Side-chain replacements in a minibinder against a DUF484 family protein

The target is a DUF484 family protein from Robiginitomaculum sp.

Target sequence: MSEEHSAAIINLDSAARLRLEGKVRRLAMERDALIQTMRTNHASTAQIHGAVLALVDARDLGMLDQRLAGHVRQSLGADVLRVLVEGLQSPDHTRAIQGAPKGLVLRVMDGHNERLGPCQAYGPDVFGTEAEALRSEMLIRINVRGREGLFALGSRDRLTYRPDHGTDLAAFLARVVERLVAAWAPA

Starting binder sequence: SNFRKEEDGIWVLTSTDPDGDEVVTFYVLADKDGEVYVFSIKAPEEARDFTREYARALLRSLRN

This is the structural model for those sequences.
Amino acid sequence: MSEEHSAAIINLDSAARLRLEGKVRRLAMERDALIQTMRTNHASTAQIHGAVLALVDARDLGMLDQRLAGHVRQSLGADVLRVLVEGLQSPDHTRAIQGAPKGLVLRVMDGHNERLGPCQAYGPDVFGTEAEALRSEMLIRINVRGREGLFALGSRDRLTYRPDHGTDLAAFLARVVERLVAAWAPA
Amino acid sequence: SNFRKEEDGIWVLTSTDPDGDEVVTFYVLADKDGEVYVFSIKAPEEARDFTREYARALLRSLRN
């Protein structure tokens, strides 16, 4: 009886210290998780401005394609970037902008406007011959003068595009791209 | 996230300048007469509400 009471008093001092140390550790872990979330969802003024400038300074479809395959792709951290438009006659010498058969977007997106995660079986239909090397993808539905389309990013790293990641910069650029393609692509 | 769509045609970035002060940037996306317009309006965080109203007015003007 008395020994348990005395031991309880001594243990209370130690327990209070352990609880405080646990609180500090938990707060540090929450801070670190928040910092990682910010880095994962990253956006910087320079990154956004550079990508927007690369797109809006393009003077024709070929230049737009070059900017998409190079600077814009790099700004989004992608190994492959594709812009697919159903019923578009594929332009000569383009790398990113391609025509697609009618029905591709419905088959790939299944009604979703955005998809992030591991690459799916339809990878070659979206990414062509580079699909085999890709491990994760971000797919955003676009509309070009009423034609269904797809803004597609692929990565060799499985962790680049995860379902809990933000899409805001890519979605914004997809809205810019669909308007620019509509402005320059043949009717 | 620090970059998000606020409403149709208006996107917002919250960032920190090199001095550590919070900054907000509004991106206005519109098209008129076959031309695509992207404007950026950068302001201190304290001016967020005023800058938002400015971005809305600019977007309405571009769409007329």

All structures and binding outcomes described here are computational estimates, and none has been measured.

The first mutant combines the binder replacements Phe3Met, Asp31Ser and Lys42Arg. Phe3, on strand 1, packs against target Ile48, Asp168, Leu169 and Phe172; Asp31, on strand 3, forms a salt bridge with target Arg179; and Lys42, on strand 4, grazes target Thr45. Together these replacements are predicted to weaken binding, and the starting design remains the parent sequence. No reliable complex is obtained. Losing the aromatic ring from a largely hydrophobic patch is a plausible cause, but the three effects cannot be separated.

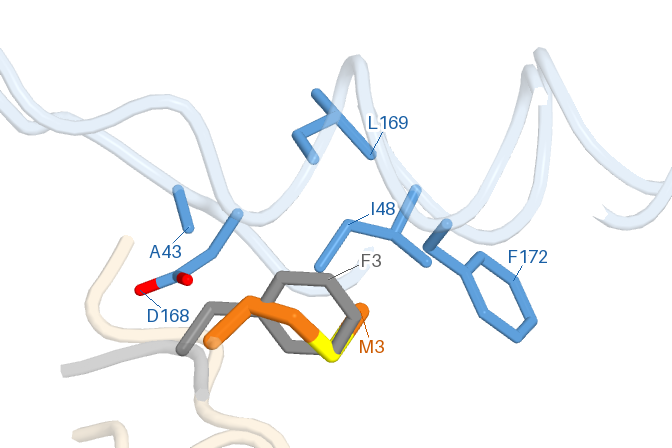
Phe3Met near target Ala43, Ile48, Asp168, Leu169 and Phe172, with the old side chain gray, the new one orange and target residues blue. Each close-up shows one of several predicted models, with close polar atoms joined by dashes; the discussion ignores those that don't recur across predictions.

The next mutant carries Asn2Trp, Asp31Glu and Ser40Asp. Loop residue Asn2 has no stable contact, Asp31 pairs with target Arg179, and Ser40, on strand 4, lightly touches target His49. Benchmarked against the parent sequence, this mutant ranks lower for predicted binding and is dropped. Its placement is uncertain, so contacts cannot show whether the bulky ring, the longer acid or the added charge is responsible.

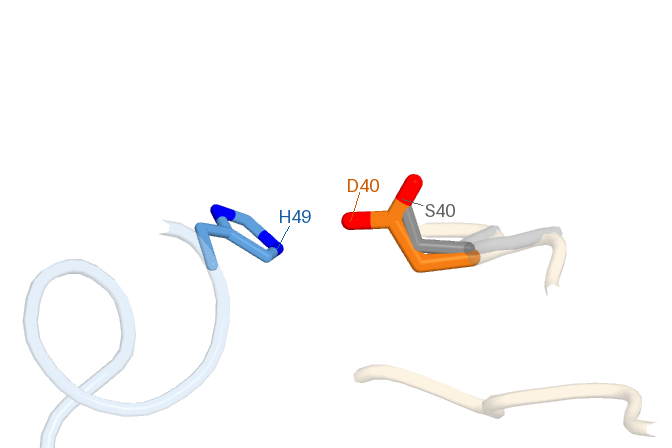
Ser40Asp beside target His49.

Phe3Ile alone replaces the ring that lies against target Ile48, Asp168, Leu169 and Phe172. In the parent sequence, it seems highly unfavorable to predicted binding, and Phe3 stays. The binder can no longer be placed with confidence. Because isoleucine is also hydrophobic, this patch probably needs the reach and flat face of the phenyl ring as well as a nonpolar partner.

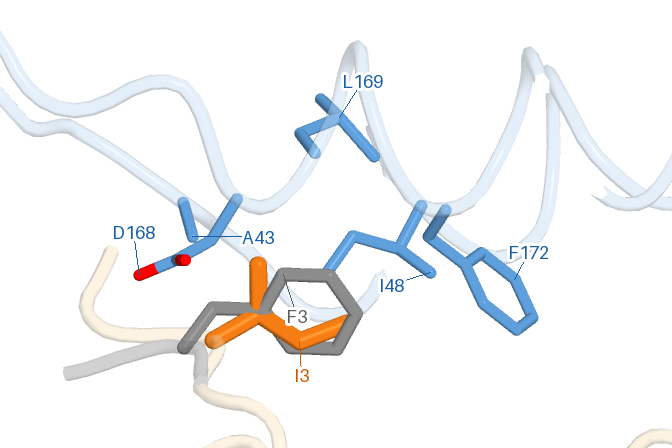
Phe3Ile among target Ala43, Ile48, Asp168, Leu169 and Phe172.

Ser40Ala removes the hydroxyl from the strand 4 residue that brushes target His49. The modelled complex is likely tighter than with the parent sequence, and Ala40 is carried forward. The binder shifts, leaving Ala40 in marginal contact with target Leu18. A small nonpolar group may be easier to accommodate here than a hydroxyl needing a hydrogen-bond partner, although so slight a contact explains little.

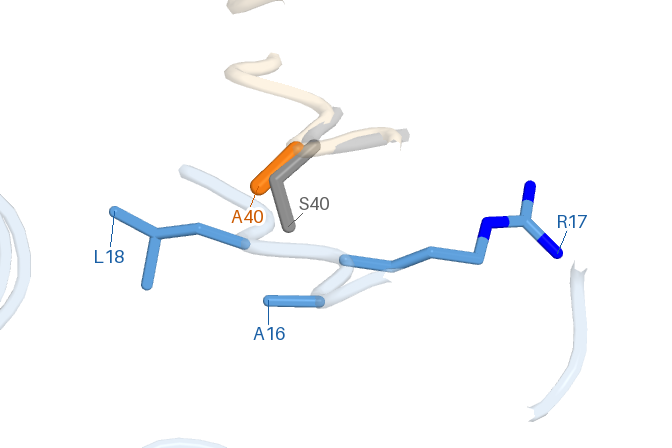
Ser40Ala with target Ala16, Arg17 and Leu18.

Glu35Ala removes a strand 4 charge that has no stable contact with the target. What it produces is tighter predicted binding, and it joins the parent sequence. Ala35 makes no lasting contact either, but the binder moves and its Lys5 gains a backbone hydrogen bond to target Asp168. The benefit is therefore probably indirect, arising from how the sheet sits on the target.

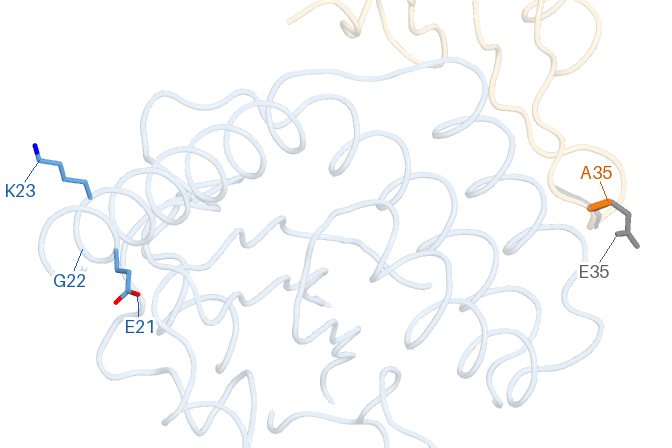
Glu35Ala with target Glu21, Gly22 and Lys23.

Leu13Lys, Leu29Tyr and Val38Phe change three aliphatic residues together. Leu13, on strand 2, rests on target Ala43, Thr45 and Ile48; Leu29, on strand 3, on target Arg175, Val176 and Arg179; and Val38, on strand 4, on target Val52. The computed verdict is far worse, and the parent sequence stands. No dependable complex emerges. Burying a lysine charge and forcing rings into spaces filled by smaller side chains could each disrupt packing, though neither is tested alone.

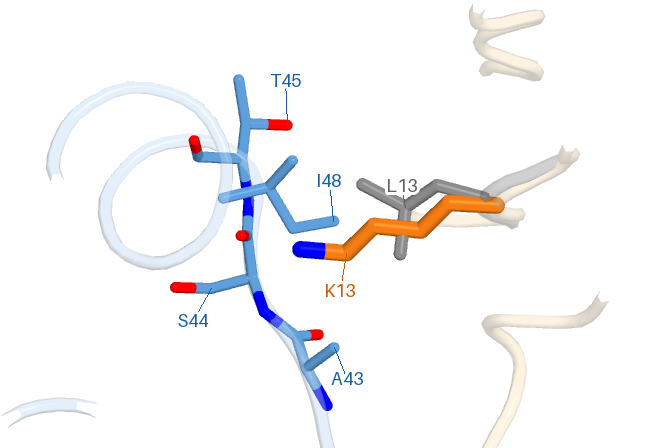
Leu13Lys beside target Ala43, Ser44, Thr45 and Ile48.

Lys5Tyr and Lys42Val replace two lysines. Lys5, on strand 1, makes the backbone hydrogen bond to target Asp168, while Lys42 now has no persistent contact. The pair is predicted to strengthen binding, and both replacements are kept. The binder repositions, Tyr5 retains the hydrogen bond, and Val42 gains no partner, so the contacts offer no clear explanation. Both new residues suit β-strands and might steady the sheet.

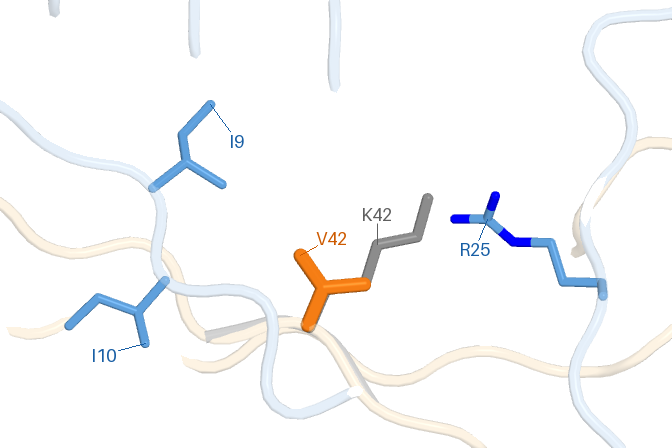
Lys42Val with target Ile9, Ile10 and Arg25.

The following mutant combines Leu29Trp, Ile41Val and Val42Asp. Leu29 sits against target Arg175, Val176 and Arg179, whereas the two strand 4 residues lack stable contacts. Compared with the parent sequence, it ranks far lower for predicted binding and is discarded. Its binding geometry is unresolved. Tryptophan may be too large for the leucine site, in keeping with the earlier mutant containing Tyr29, but aspartate is a poor strand former and could also contribute.

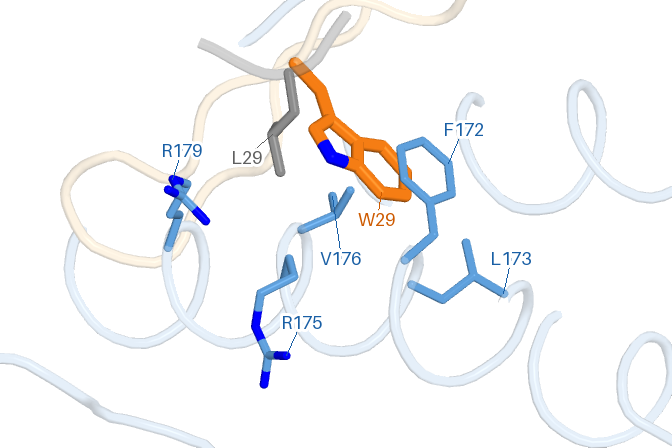
Leu29Trp among target Phe172, Leu173, Arg175, Val176 and Arg179.

Tyr37Phe removes the hydroxyl from a strand 4 ring that just reaches target Ser6. It appears inconsequential for predicted binding, and the parent sequence is unchanged. The binder shifts and Phe37 holds no steady contact, which suggests that the glancing interaction with target Ser6 contributes little.

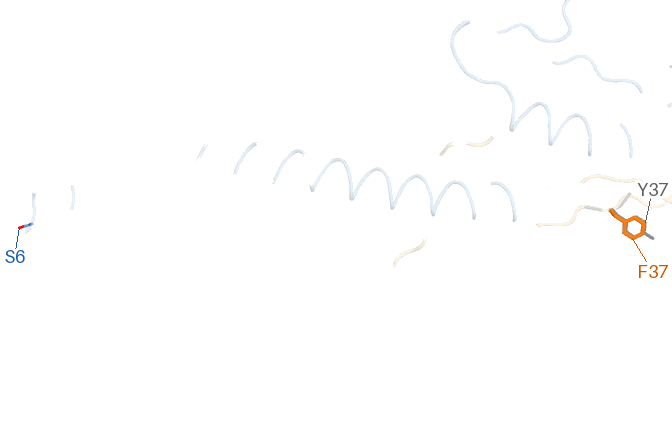
Tyr37Phe near target Ser6.

Tyr37Phe is then combined with Phe50Lys and Ala57Glu. Tyr37 skims target Ser6, and Phe50 and Ala57 lie in the binder's helix without lasting target contacts. The predicted complex is likely tighter than that of the parent sequence, and all three replacements are adopted. The pose changes, yet none of the new residues engages the target consistently. Since Tyr37Phe alone is neutral, the helix charges probably matter, separately or in combination with it, but the contacts do not reveal how.

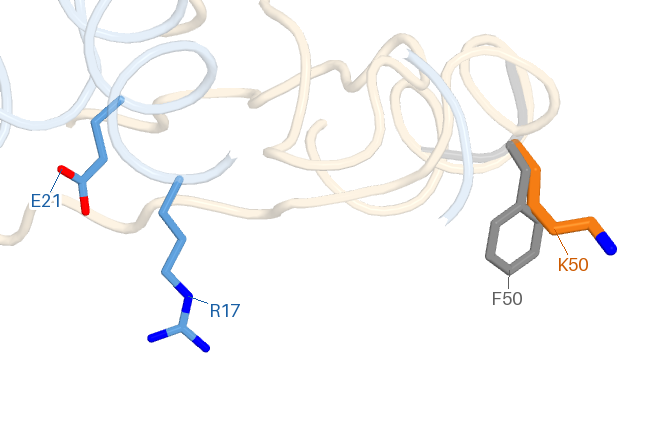
Phe50Lys with target Arg17 and Glu21.

Pro18Glu, Asp31Thr and Leu58Val alter a loop, strand 3 and the helix, respectively. Of the old residues, only Asp31 engages the target, through its salt bridge to Arg179. The result is essentially unaltered predicted binding, and the parent sequence is retained. Thr31 loses the salt bridge and only grazes target Arg179, while Glu18 and Val58 make no stable contacts. The charge pair thus seems dispensable, unless the other replacements offset its loss.

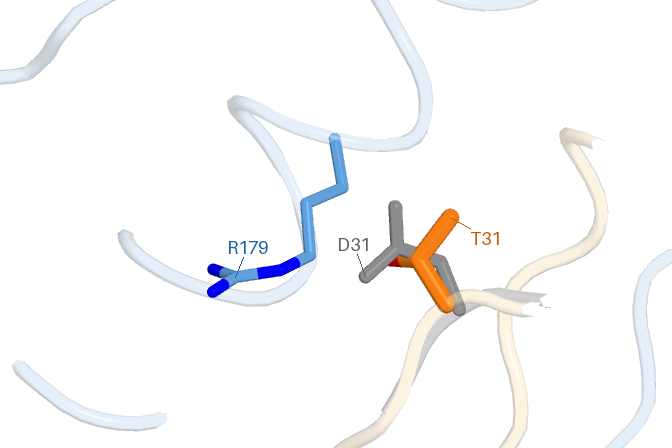
Asp31Thr beside target Arg179.

Arg4Lys and Leu29Val are tested with the reversion Ala40Ser. Arg4, on strand 1, brushes target Asp168; Leu29 packs against target Arg175, Val176 and Arg179; and Ala40 now lightly touches target His49. The predicted outcome is far worse, and none is kept. Lys4 and Ser40 preserve those light contacts. Val29 still meets target Val176 and Arg179 but exchanges Arg175 for Phe172, and binder Val38 gains contact with target Val176. The shorter valine may fill the leucine site less well, although undoing the favorable Ser40Ala probably carries its own cost.

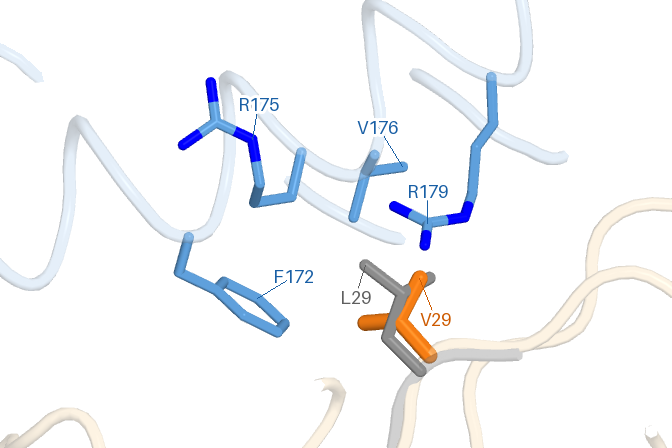
Leu29Val among target Phe172, Arg175, Val176 and Arg179.

Thr14Ser and Ser15Thr on strand 2, together with Tyr54Phe in the helix, change residues with no persistent target contacts. These replacements are predicted to leave binding about as it is, and they are not carried forward. The new side chains also stay out of the interface, which, with their similarity to the old ones, likely explains the tolerance.

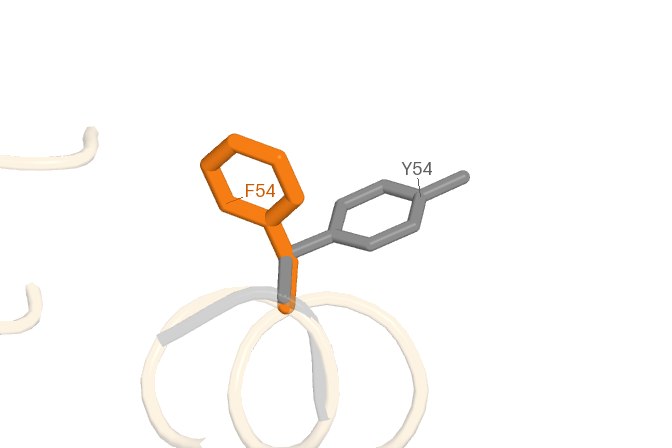
Tyr54Phe, with no target residue close enough to be drawn.

Ala40Pro changes the strand 4 residue at the edge of target His49. Against the parent sequence, this mutant ranks far lower for computed binding, so Ala40 remains. The binder moves, and Pro40 makes only faint contact with target Ile9. Proline lacks a backbone amide hydrogen and restricts backbone angles, so it probably distorts the strand that presents binder Val36 and Val38 to the target.

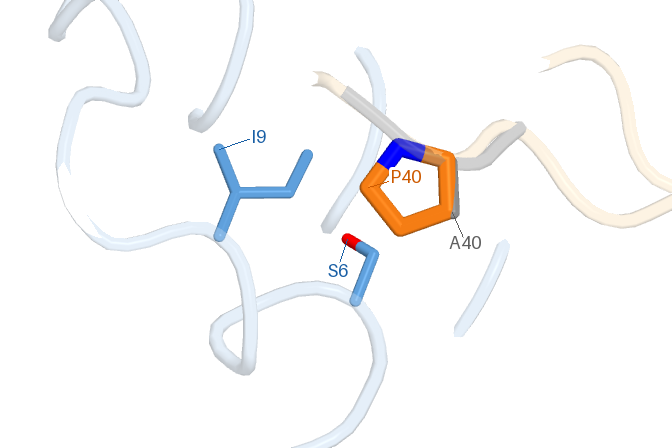
Ala40Pro with target Ser6 and Ile9.

Thr25Ile replaces a strand 3 residue that has no stable target contact. The modelled complex is likely looser than with the parent sequence, and the replacement is rejected. Ile25 just reaches target Thr45 in a shifted pose. The larger side chain may nudge the sheet from its preferred position without adding useful packing.

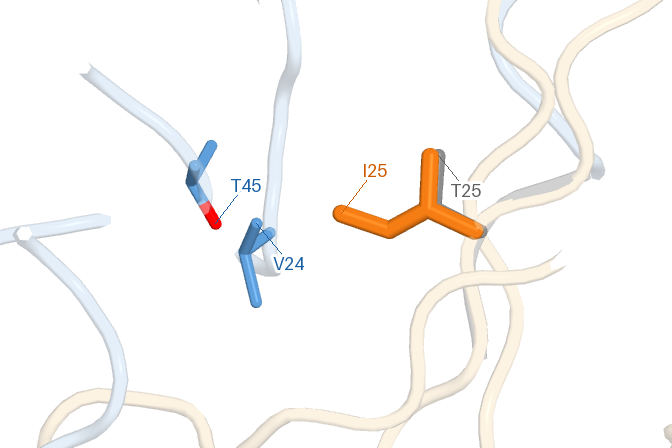
Thr25Ile near target Val24 and Thr45.

Thr25Ile is next paired with the loop replacement Pro18Glu; neither old residue contacts the target steadily. What the pair produces is weaker predicted binding, leaving the parent sequence in place. The binder shifts, Glu18 packs against target Arg39 and forms a backbone-to-backbone hydrogen bond with it, and Ile25 grazes target Met38 and Thr45. These added contacts apparently fail to repay the cost seen with Thr25Ile alone.

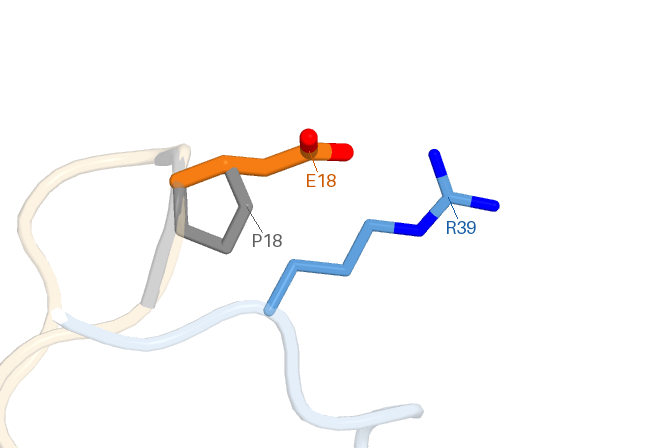
Pro18Glu beside target Arg39.

Leu13Phe changes the strand 2 leucine that lies against target Ala43, Thr45 and Ile48. The computed call is worse, and Leu13 is retained. Phe13 keeps those partners and adds target Ser44. The rigid ring probably fits this site less comfortably than leucine does, despite touching more of the target.

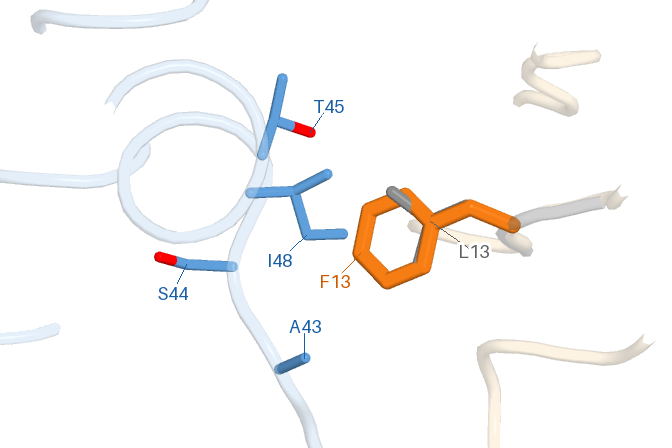
Leu13Phe among target Ala43, Ser44, Thr45 and Ile48.

The best design overall carries Lys5Tyr, Glu35Ala, Tyr37Phe, Ser40Ala, Lys42Val, Phe50Lys and Ala57Glu. Its predicted binding is far better than that of the starting design, and its interface is modelled with confidence.

Final binder sequence: SNFRYEEDGIWVLTSTDPDGDEVVTFYVLADKDGAVFVFAIVAPEEARDKTREYARELLRSLRN

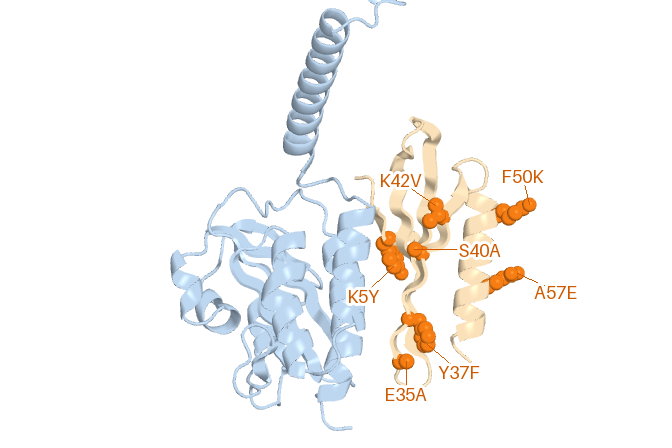
The whole final complex, with the target pale blue, the binder pale orange and side chains that differ from the start as orange spheres.

For this target, the predictions favor a sheet that lays closely fitted hydrophobic side chains across the helical surface formed by target residues 45–52 and 168–180. Binder position 3 favors phenylalanine against target Ile48, Asp168, Leu169 and Phe172. Position 13 favors leucine against target Ala43, Thr45 and Ile48. Leucine also appears best at position 29, against target Arg175, Val176 and Arg179, although its alternatives are tested only in combinations.

Other binder residues complete the predicted interface without ever being varied: Trp11 on target Phe172 and Arg175, Val36 on target Arg179 and Leu180, Val38 on target Val52, and Tyr27 on target Ile48, His49 and Phe172, with a hydrogen bond to His49. Among the polar contacts, binder Asn2 hydrogen-bonds to target His42 and the Ala43 backbone, and binder Tyr5 makes a backbone hydrogen bond to target Asp168. Binder Asp31 pairs with target Arg179, though threonine is tolerated there in one combination.

The predictions favor alanine at binder positions 35 and 40, and disfavor isoleucine at 3 or 25, phenylalanine at 13 and proline at 40. Less certainly, they argue against a charge at 13, a larger or smaller residue at 29 and a ring at 38. Every predicted gain comes from keeping the central hydrophobic side chains and changing residues outside them, and each is accompanied by a shift in how the binder sits on the target.